Side-chain substitutions in a minibinder against a Halocatena DUF3006 protein

The target is a DUF3006 domain-containing protein from Halocatena, possibly a single domain of it.

Target sequence: MKERRLSYQDHEDGIATLILFENEKIIERFHKDVGELPDDAAIGDQYQPEIEDGELVAMQYDEELTKKKQKEVEDAIQRHREKRLED

Starting binder: SKKEILKALSNLIKIVRADKNLSEKEKKRRISLIELIAELVEKVDGAEVLIEEYKNKDAEGIKEALKRLIRNVPFLTKEEIEEMEKLIDSIQ

Computed backbone of the complex, before any changes:
């Protein structure tokens, strides 16, 4: 079973980079004008992609997955902060 | 590559452990920050993009990739980023 997600991970000069993962491996990169993203889009946002003939034809924001990925990073940072405060 | 970056961070930890001018508290602090950088390389989606896009395989390329990574992580304080950048700058 294929698990796919599209991750917004960079923007430069008005061009957003979206990374397609399948089973947690990078499969492809897509570039879009930042203006084509939601107005409140932020780096780290996760989307469910629709791909037709190798082209990204639609994407839908996945709030639950975005929160899950954010929590994984936040928990790692907090663990290391707590290690530094011990003593 | 990702493996080269993780190896550079591991080597930095060894250098910190061997540094006779650092107190044990300062070693613990620096090692904790380096370990966090390594974990962010593994967990943050953007790391793979930055690693593949750097052109130089030398220490300067590794430093550039790591600095871009940590600057894009929203949960780090400015103080943490500044300390991490100092550690990154000491990579060989």
């Amino acid at each position: 079973m294929k698990e796919r997600r599209l991750s917004y991970q960079d923007h430069e000069d008005g061009i957003a980079t979206l990374i397609l993962f399948e089973n947690e491996k990078i499969i492809e990169r897509f570039h879009k004008d930042v203006g084509e993203l939601p107005d409140d889009a932020a780096i780290g946002d996760q989307y469910q992609p629709e791909i037709e003939d190798g082209e990204l034809v639609a994407m839908q924001y996945d709030e639950e997955l975005t929160k899950k990925k954010q929590k994984e990073v936040e928990d790692a940072i907090q663990r290391h902060r707590e290690k530094r405060l011990e003593d | 590559s990702k493996k080269e970056i993780l190896k550079a961070l591991s080597n930095l930890i060894k250098i910190v452990r061997a540094d006779k001018n650092l107190s044990e508290k300062e070693k613990k602090r620096r090692i904790s920050l380096i370990e966090l950088i390594a974990e962010l390389v593994e967990k943050v989606d953007g790391a793979e993009v930055l690693i593949e896009e750097y052109k130089n395989k030398d220490a300067e390329g590794i430093k550039e990739a790591l600095k871009r990574l940590i600057r894009n992580v929203p949960f780090l304080t400015k103080e943490e980023i500044e300390e991490m950048e100092k550690l990154i700058d000491s990579i060989q």

All structures and binding changes here are computed predictions, not laboratory measurements.

Design 1 makes the binder substitutions L76M and E80Q. Loop residue L76 rests against target I77, while E80, in helix 5, forms salt bridges with target R81 and R84. Predicted affinity is lower than for the starting binder, which remains the incumbent. M76 still meets I77, but neutral Q80 gives up the salt bridges, the likelier cost.

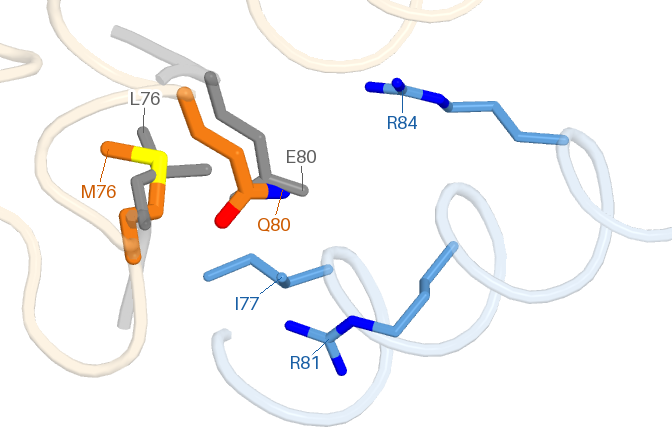
Binder L76M and E80Q beside target I77, R81 and R84, with old side chains gray, new ones orange and target residues blue. Only one of the repeated predictions is pictured each time, with dashes for its possible hydrogen bonds; some don't hold up in repeat predictions, and the text doesn't count them.

Design 2 pairs E80Q with T77A, at a loop residue that grazes target R81. It underperforms badly in silico. A77 has no steady contact, and Q80 only brushes R81. Lost charge pairing is again plausible, though removing the threonine may also unsettle the loop.

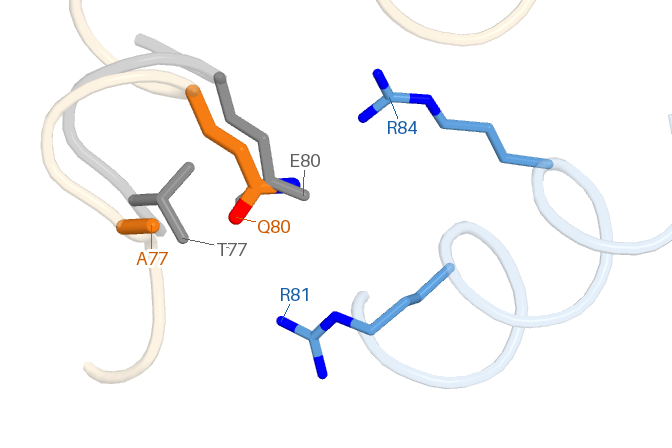
Binder E80Q and T77A with target R81 and R84.

Design 3 introduces R29L and L36R in helix 2. Binder R29 lies near the like-charged target R84, and L36 packs against target I77 and H80. Predicted affinity is far lower, and no reliable binding mode emerges. A charged arginine probably fits poorly where leucine made nonpolar contact.

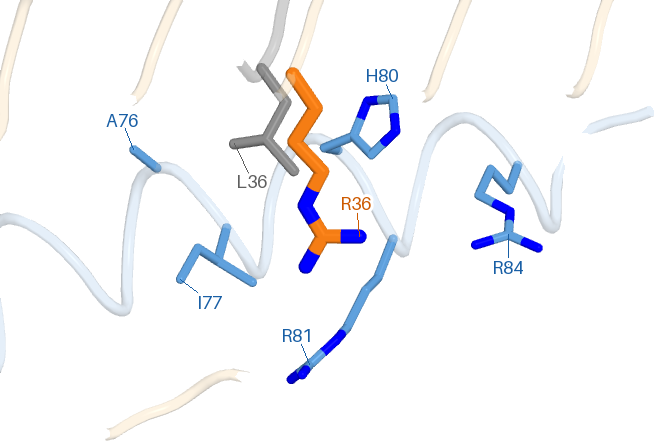
Binder L36R with target A76, I77, H80, R81 and R84.

Design 4 combines E35R, at a helix 2 salt bridge to target K83, with G46L, where the loop backbone hydrogen-bonds to target Q9. Predicted affinity is essentially unchanged, and the incumbent stays. Both interactions disappear, as do binder R68's salt bridges, while binder E48 gains contact with target F21. Neither original residue seems essential.

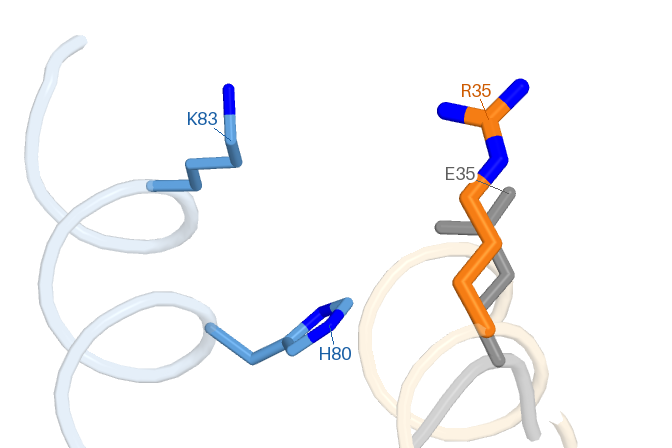
Binder E35R with target H80 and K83.

Design 5 joins E80Q with F75N. The loop phenylalanine lies against target Q70, V73, E74 and I77, and its backbone hydrogen-bonds to target R81. In silico, the pair underperforms. N75 retains only E74, and Q80 again forms no salt bridge, so either substitution could be responsible.

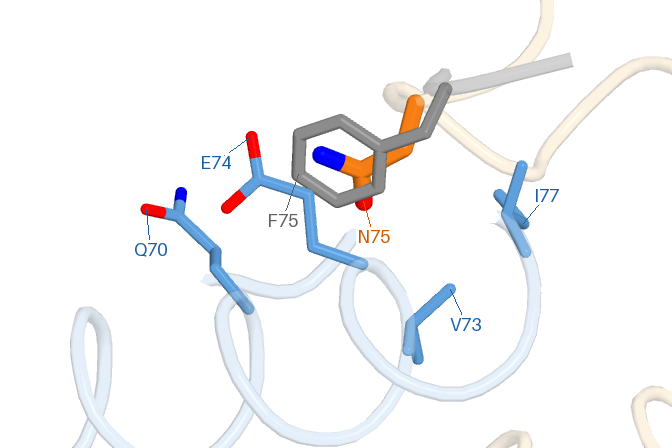
Binder F75N with target Q70, V73, E74 and I77.

Design 6 tries S32T and L76I. S32, in helix 2, hydrogen-bonds to target H80 and touches target R84; L76 contacts target I77. The result is level with the incumbent in silico and is not adopted. T32 trades hydrogen bonds for packing against target H80, K83 and R84, and I76 keeps I77. Both sites appear to tolerate conservative changes.

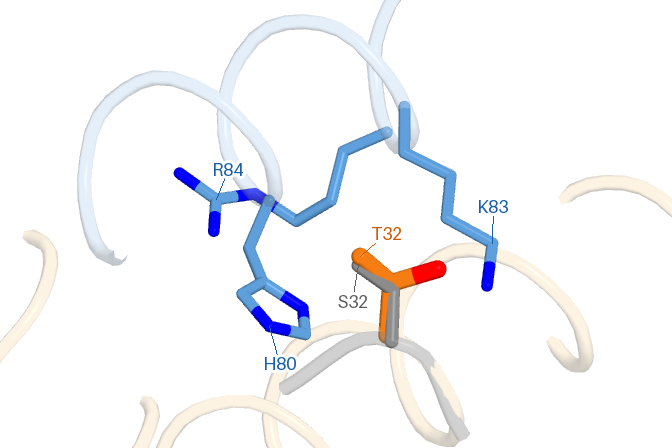
Binder S32T with target H80, K83 and R84.

Design 7 carries E39P and N72V. From helix 2, E39 touches target A76, pairs with R79 and hydrogen-bonds to H80; N72, in helix 4, skims target D10 and I43. Predicted affinity is much lower, with no dependable placement of the binder. Proline removes the carboxylate and probably distorts the helix, although N72V may contribute.

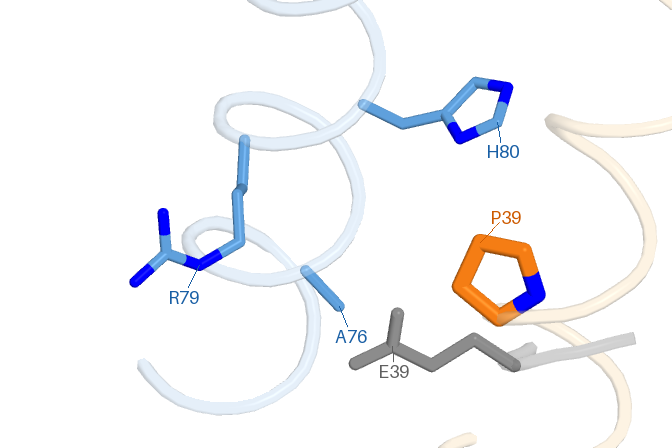
Binder E39P with target A76, R79 and H80.

Design 8 makes L33F and F75A. L33 sits in helix 2 against target R84, and F75 spreads over target Q70, V73, E74 and I77. This design outperforms in silico and becomes the incumbent. F33 still contacts R84, while A75 keeps only the backbone hydrogen bond to target R81. An aromatic face may suit the arginine's flat guanidinium group, and the ring at 75 appears dispensable, but neither substitution can be credited alone.

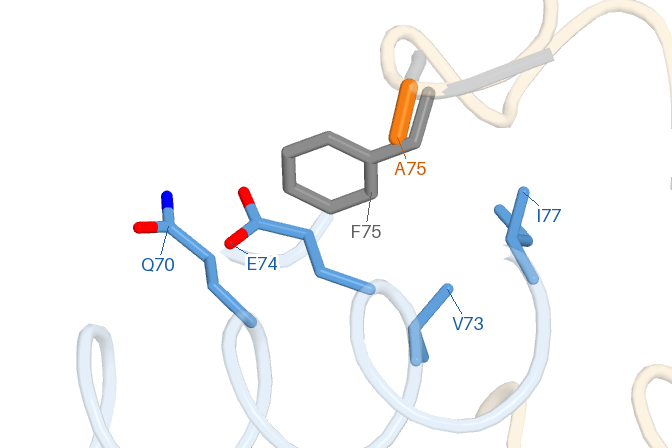
Binder F75A with target Q70, V73, E74 and I77.

Design 9 adds L40K and V49A to the new incumbent. L40, in helix 2, lightly touches target V73 and I77; V49, in helix 3, packs against the target's strand residues I19 and R29. Predicted affinity is sharply lower, and the docking becomes uncertain. Placing charge beside one nonpolar patch while trimming contact with another probably explains this.

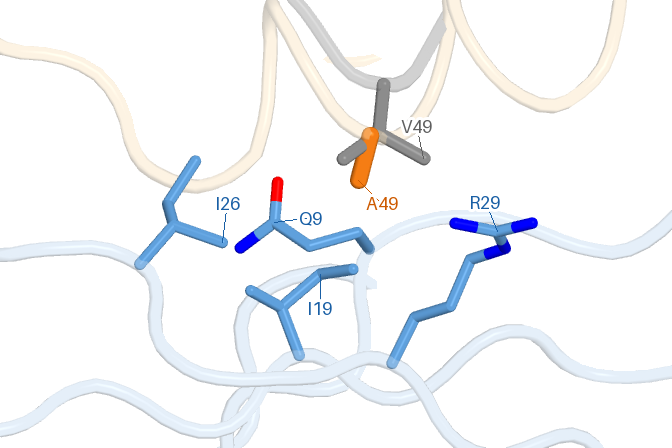
Binder V49A with target Q9, I19, I26 and R29.

Design 10 combines L36V, at the contact with target I77 and H80, and E52K, at a helix 3 salt bridge to target R29. It underperforms by a wide margin in silico. V36 keeps only H80, and K52 has no steady partner. Valine seems too short to reach I77, and lysine would be expected to repel the arginine.

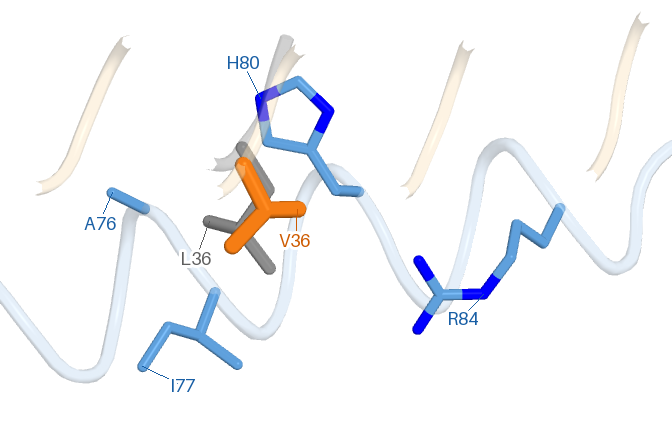
Binder L36V with target A76, I77, H80 and R84.

Design 11 replaces the same leucine through L36Y and adds E53H, at a helix 3 acid near target D10. Predicted affinity is lower, although H53 removes that like-charge pairing. Y36 still meets target I77 and H80, but binder S32 and K43 lose contacts, suggesting that the larger ring displaces helix 2.

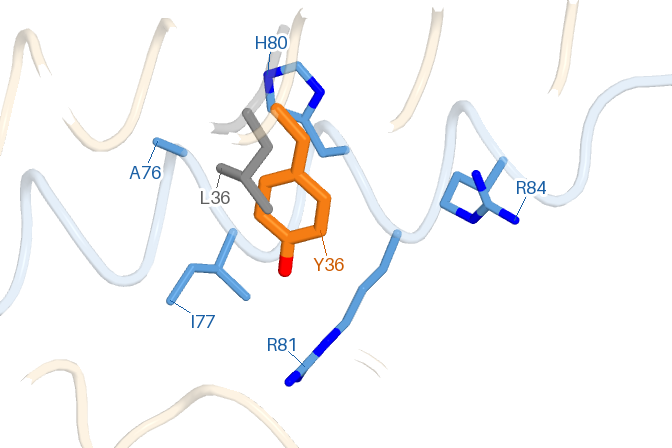
Binder L36Y with target A76, I77, H80, R81 and R84.

Design 12 makes S32E and E35D. In the incumbent, S32 hydrogen-bonds to target H80 and R84, and E35 pairs with target K83. Predicted affinity hardly moves, so the incumbent stands. E32 bonds to H80 and lies against K83 and R84, while the shorter D35 loses the salt bridge. As in design 4, that bridge looks optional.

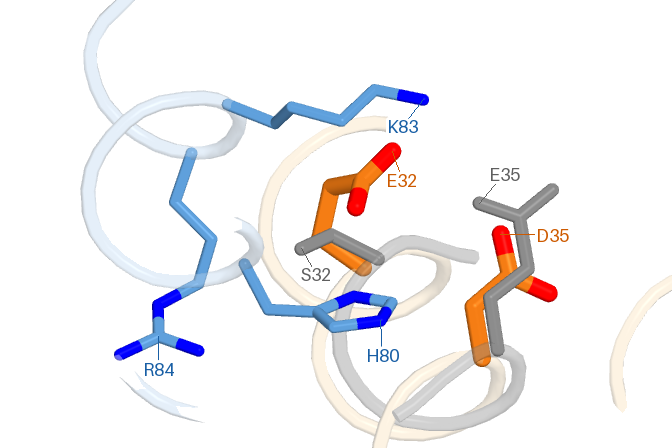
Binder S32E and E35D with target H80, K83 and R84.

Design 13 tests F33Y, against target R84, with L40I, at the edge of target V73 and I77. The combination underperforms in silico. Y33 preserves the R84 contact, and I40 loses an already faint one. These small contact changes do not clearly explain the result.

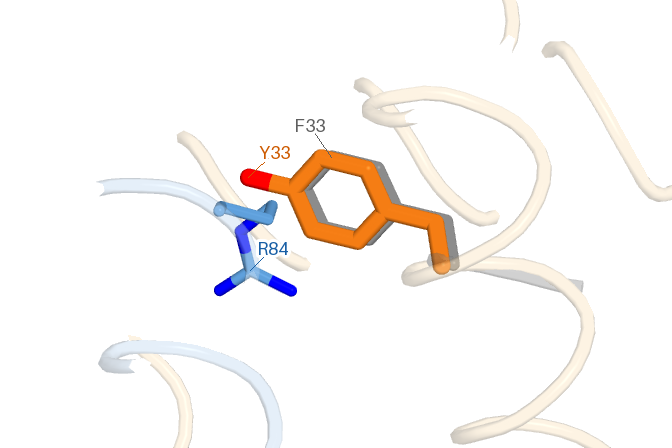
Binder F33Y with target R84.

Design 14 alters two loops with V44Y and A75K. V44 grazes target V73, and the backbone of A75 bonds to target R81. Predicted affinity is lower. Y44 now packs against V73, and K75 adds target E74, but binder E39 and K43 lose target A76, and V49 loses target R29. The added bulk may disturb the fit elsewhere.

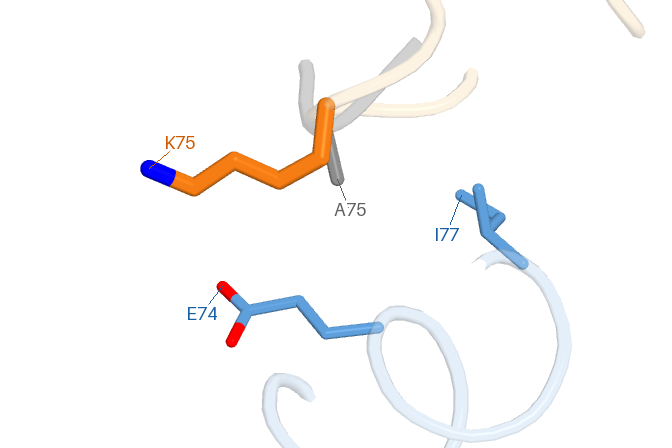
Binder A75K with target E74 and I77.

Design 15 introduces F33I and K43G in helix 2. F33 contacts target R84, while K43 touches target A76 near the like-charged R79. In silico, the design underperforms heavily. I33 still reaches R84, but G43 has no steady contact. Losing the aromatic face, the A76 contact or helix stability to glycine could outweigh any relief from repulsion.

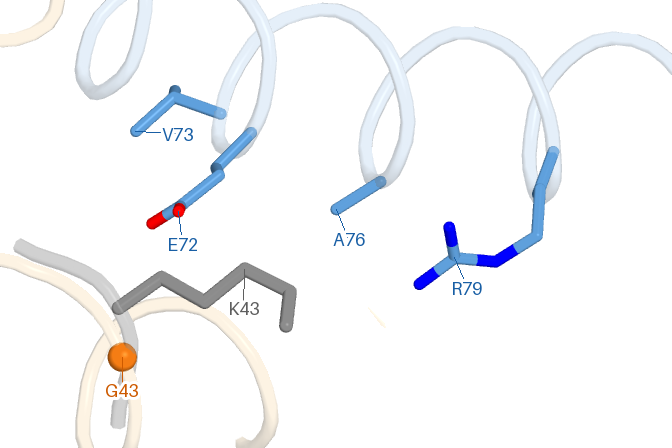
Binder K43G with target E72, V73, A76 and R79.

Design 16 revisits S32E, beside target H80 and R84, with L36I, against target I77 and H80. Predicted affinity is far lower. I36 loses I77, E32 approaches the like-charged target D87, and binder E39 loses its hydrogen bond to H80. Since design 12 tolerates S32E, suspicion falls on isoleucine, which branches near the backbone as valine does.

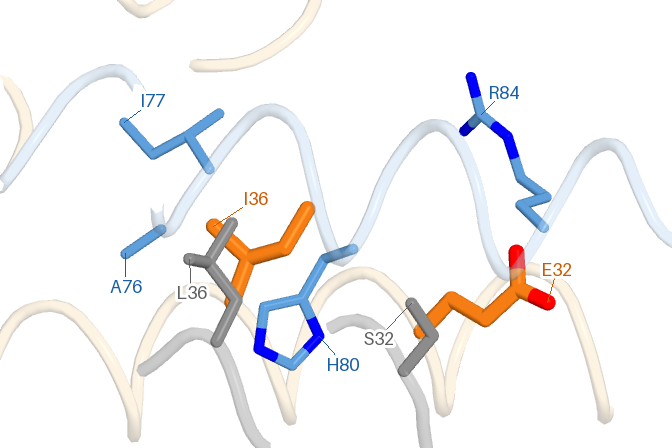
Binder S32E and L36I with target A76, I77, H80 and R84.

Design 17 makes R29F and E52G. Binder R29 only skims target R84, whereas E52 forms a salt bridge with target R29. It underperforms the incumbent in silico. F29 gains packing against R84, but G52 has no steady contact. Losing the bridge and placing glycine in helix 3 probably outweigh that gain.

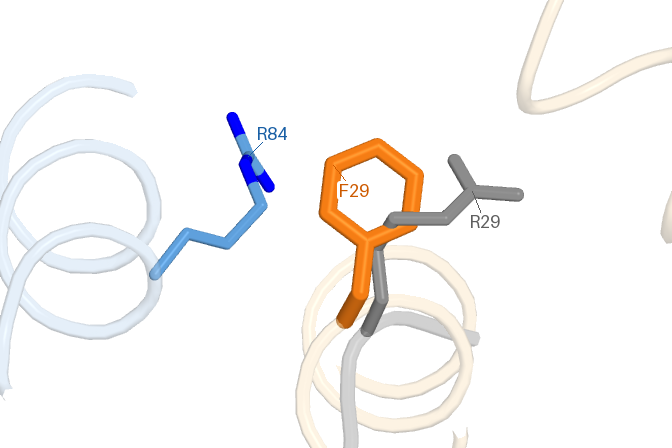
Binder R29F with target R84.

Design 18 combines R68K and K86E. R68, in helix 4, pairs with target D10 and hydrogen-bonds to the backbone of target H11; K86, in helix 5, has no steady target contact. Predicted affinity is higher, making this the incumbent. K68 keeps both interactions, packs against D10 and adds a salt bridge with target E12, while E86 makes no steady contact. Lysine may fit this acidic patch better, though an indirect effect of K86E remains possible.

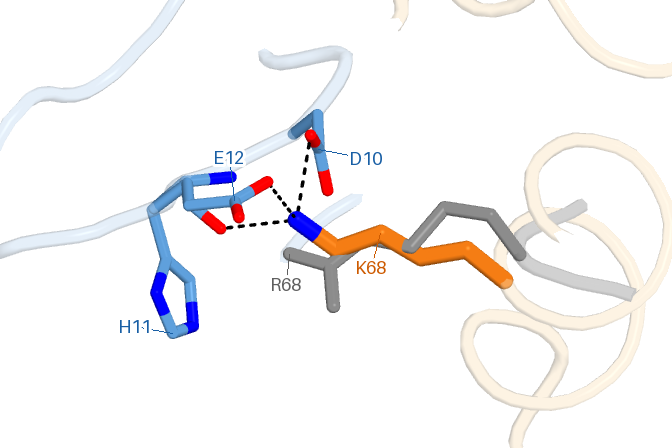
Binder R68K with target D10, H11 and E12.

Design 18 is the best overall, carrying L33F, R68K, F75A and K86E. Its predicted affinity is far higher than the starting binder's, and its interface is modelled with confidence.

Final binder: SKKEILKALSNLIKIVRADKNLSEKEKKRRISFIELIAELVEKVDGAEVLIEEYKNKDAEGIKEALKKLIRNVPALTKEEIEEMEELIDSIQ

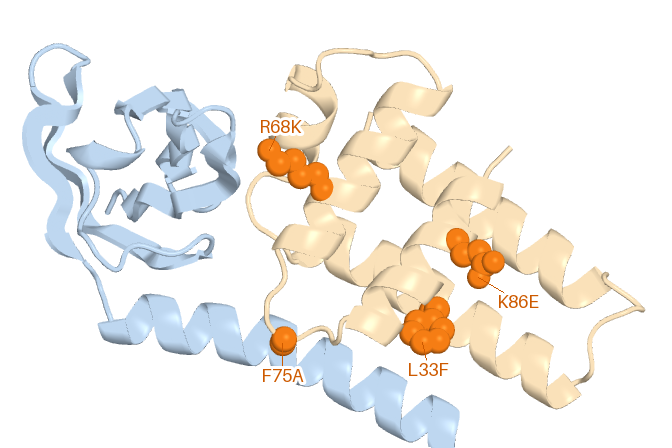
The final complex, with the target pale blue, the binder pale orange and side chains that differ from the start as orange spheres.

Because substitutions come in pairs, preferences at single positions are inferences. Along the target's helix, the predictions favor binder L36 against I77 and H80, and an aliphatic residue at 76 against I77. They also favor acids at 39 and 80, facing target R79, R81 and R84. The best design places phenylalanine at 33 against target R84 and alanine at 75, where only the backbone bond remains. Binder positions 32 and 35 are more permissive.

On the target's strands, the predictions favor nonpolar binder V49 against I19, an acid at 52 for target R29, and lysine at 68 for target D10 and E12. Binder D45 also engages target R5, S7 and Q46, though no substitution tests it.

The predictions argue against neutralizing binder E80, removing the acid at 52, or putting proline or glycine in the contacting helices. They also disfavor charge at 36 or 40, a β-branched or aromatic residue at 36, and added bulk at 44 and 75 together.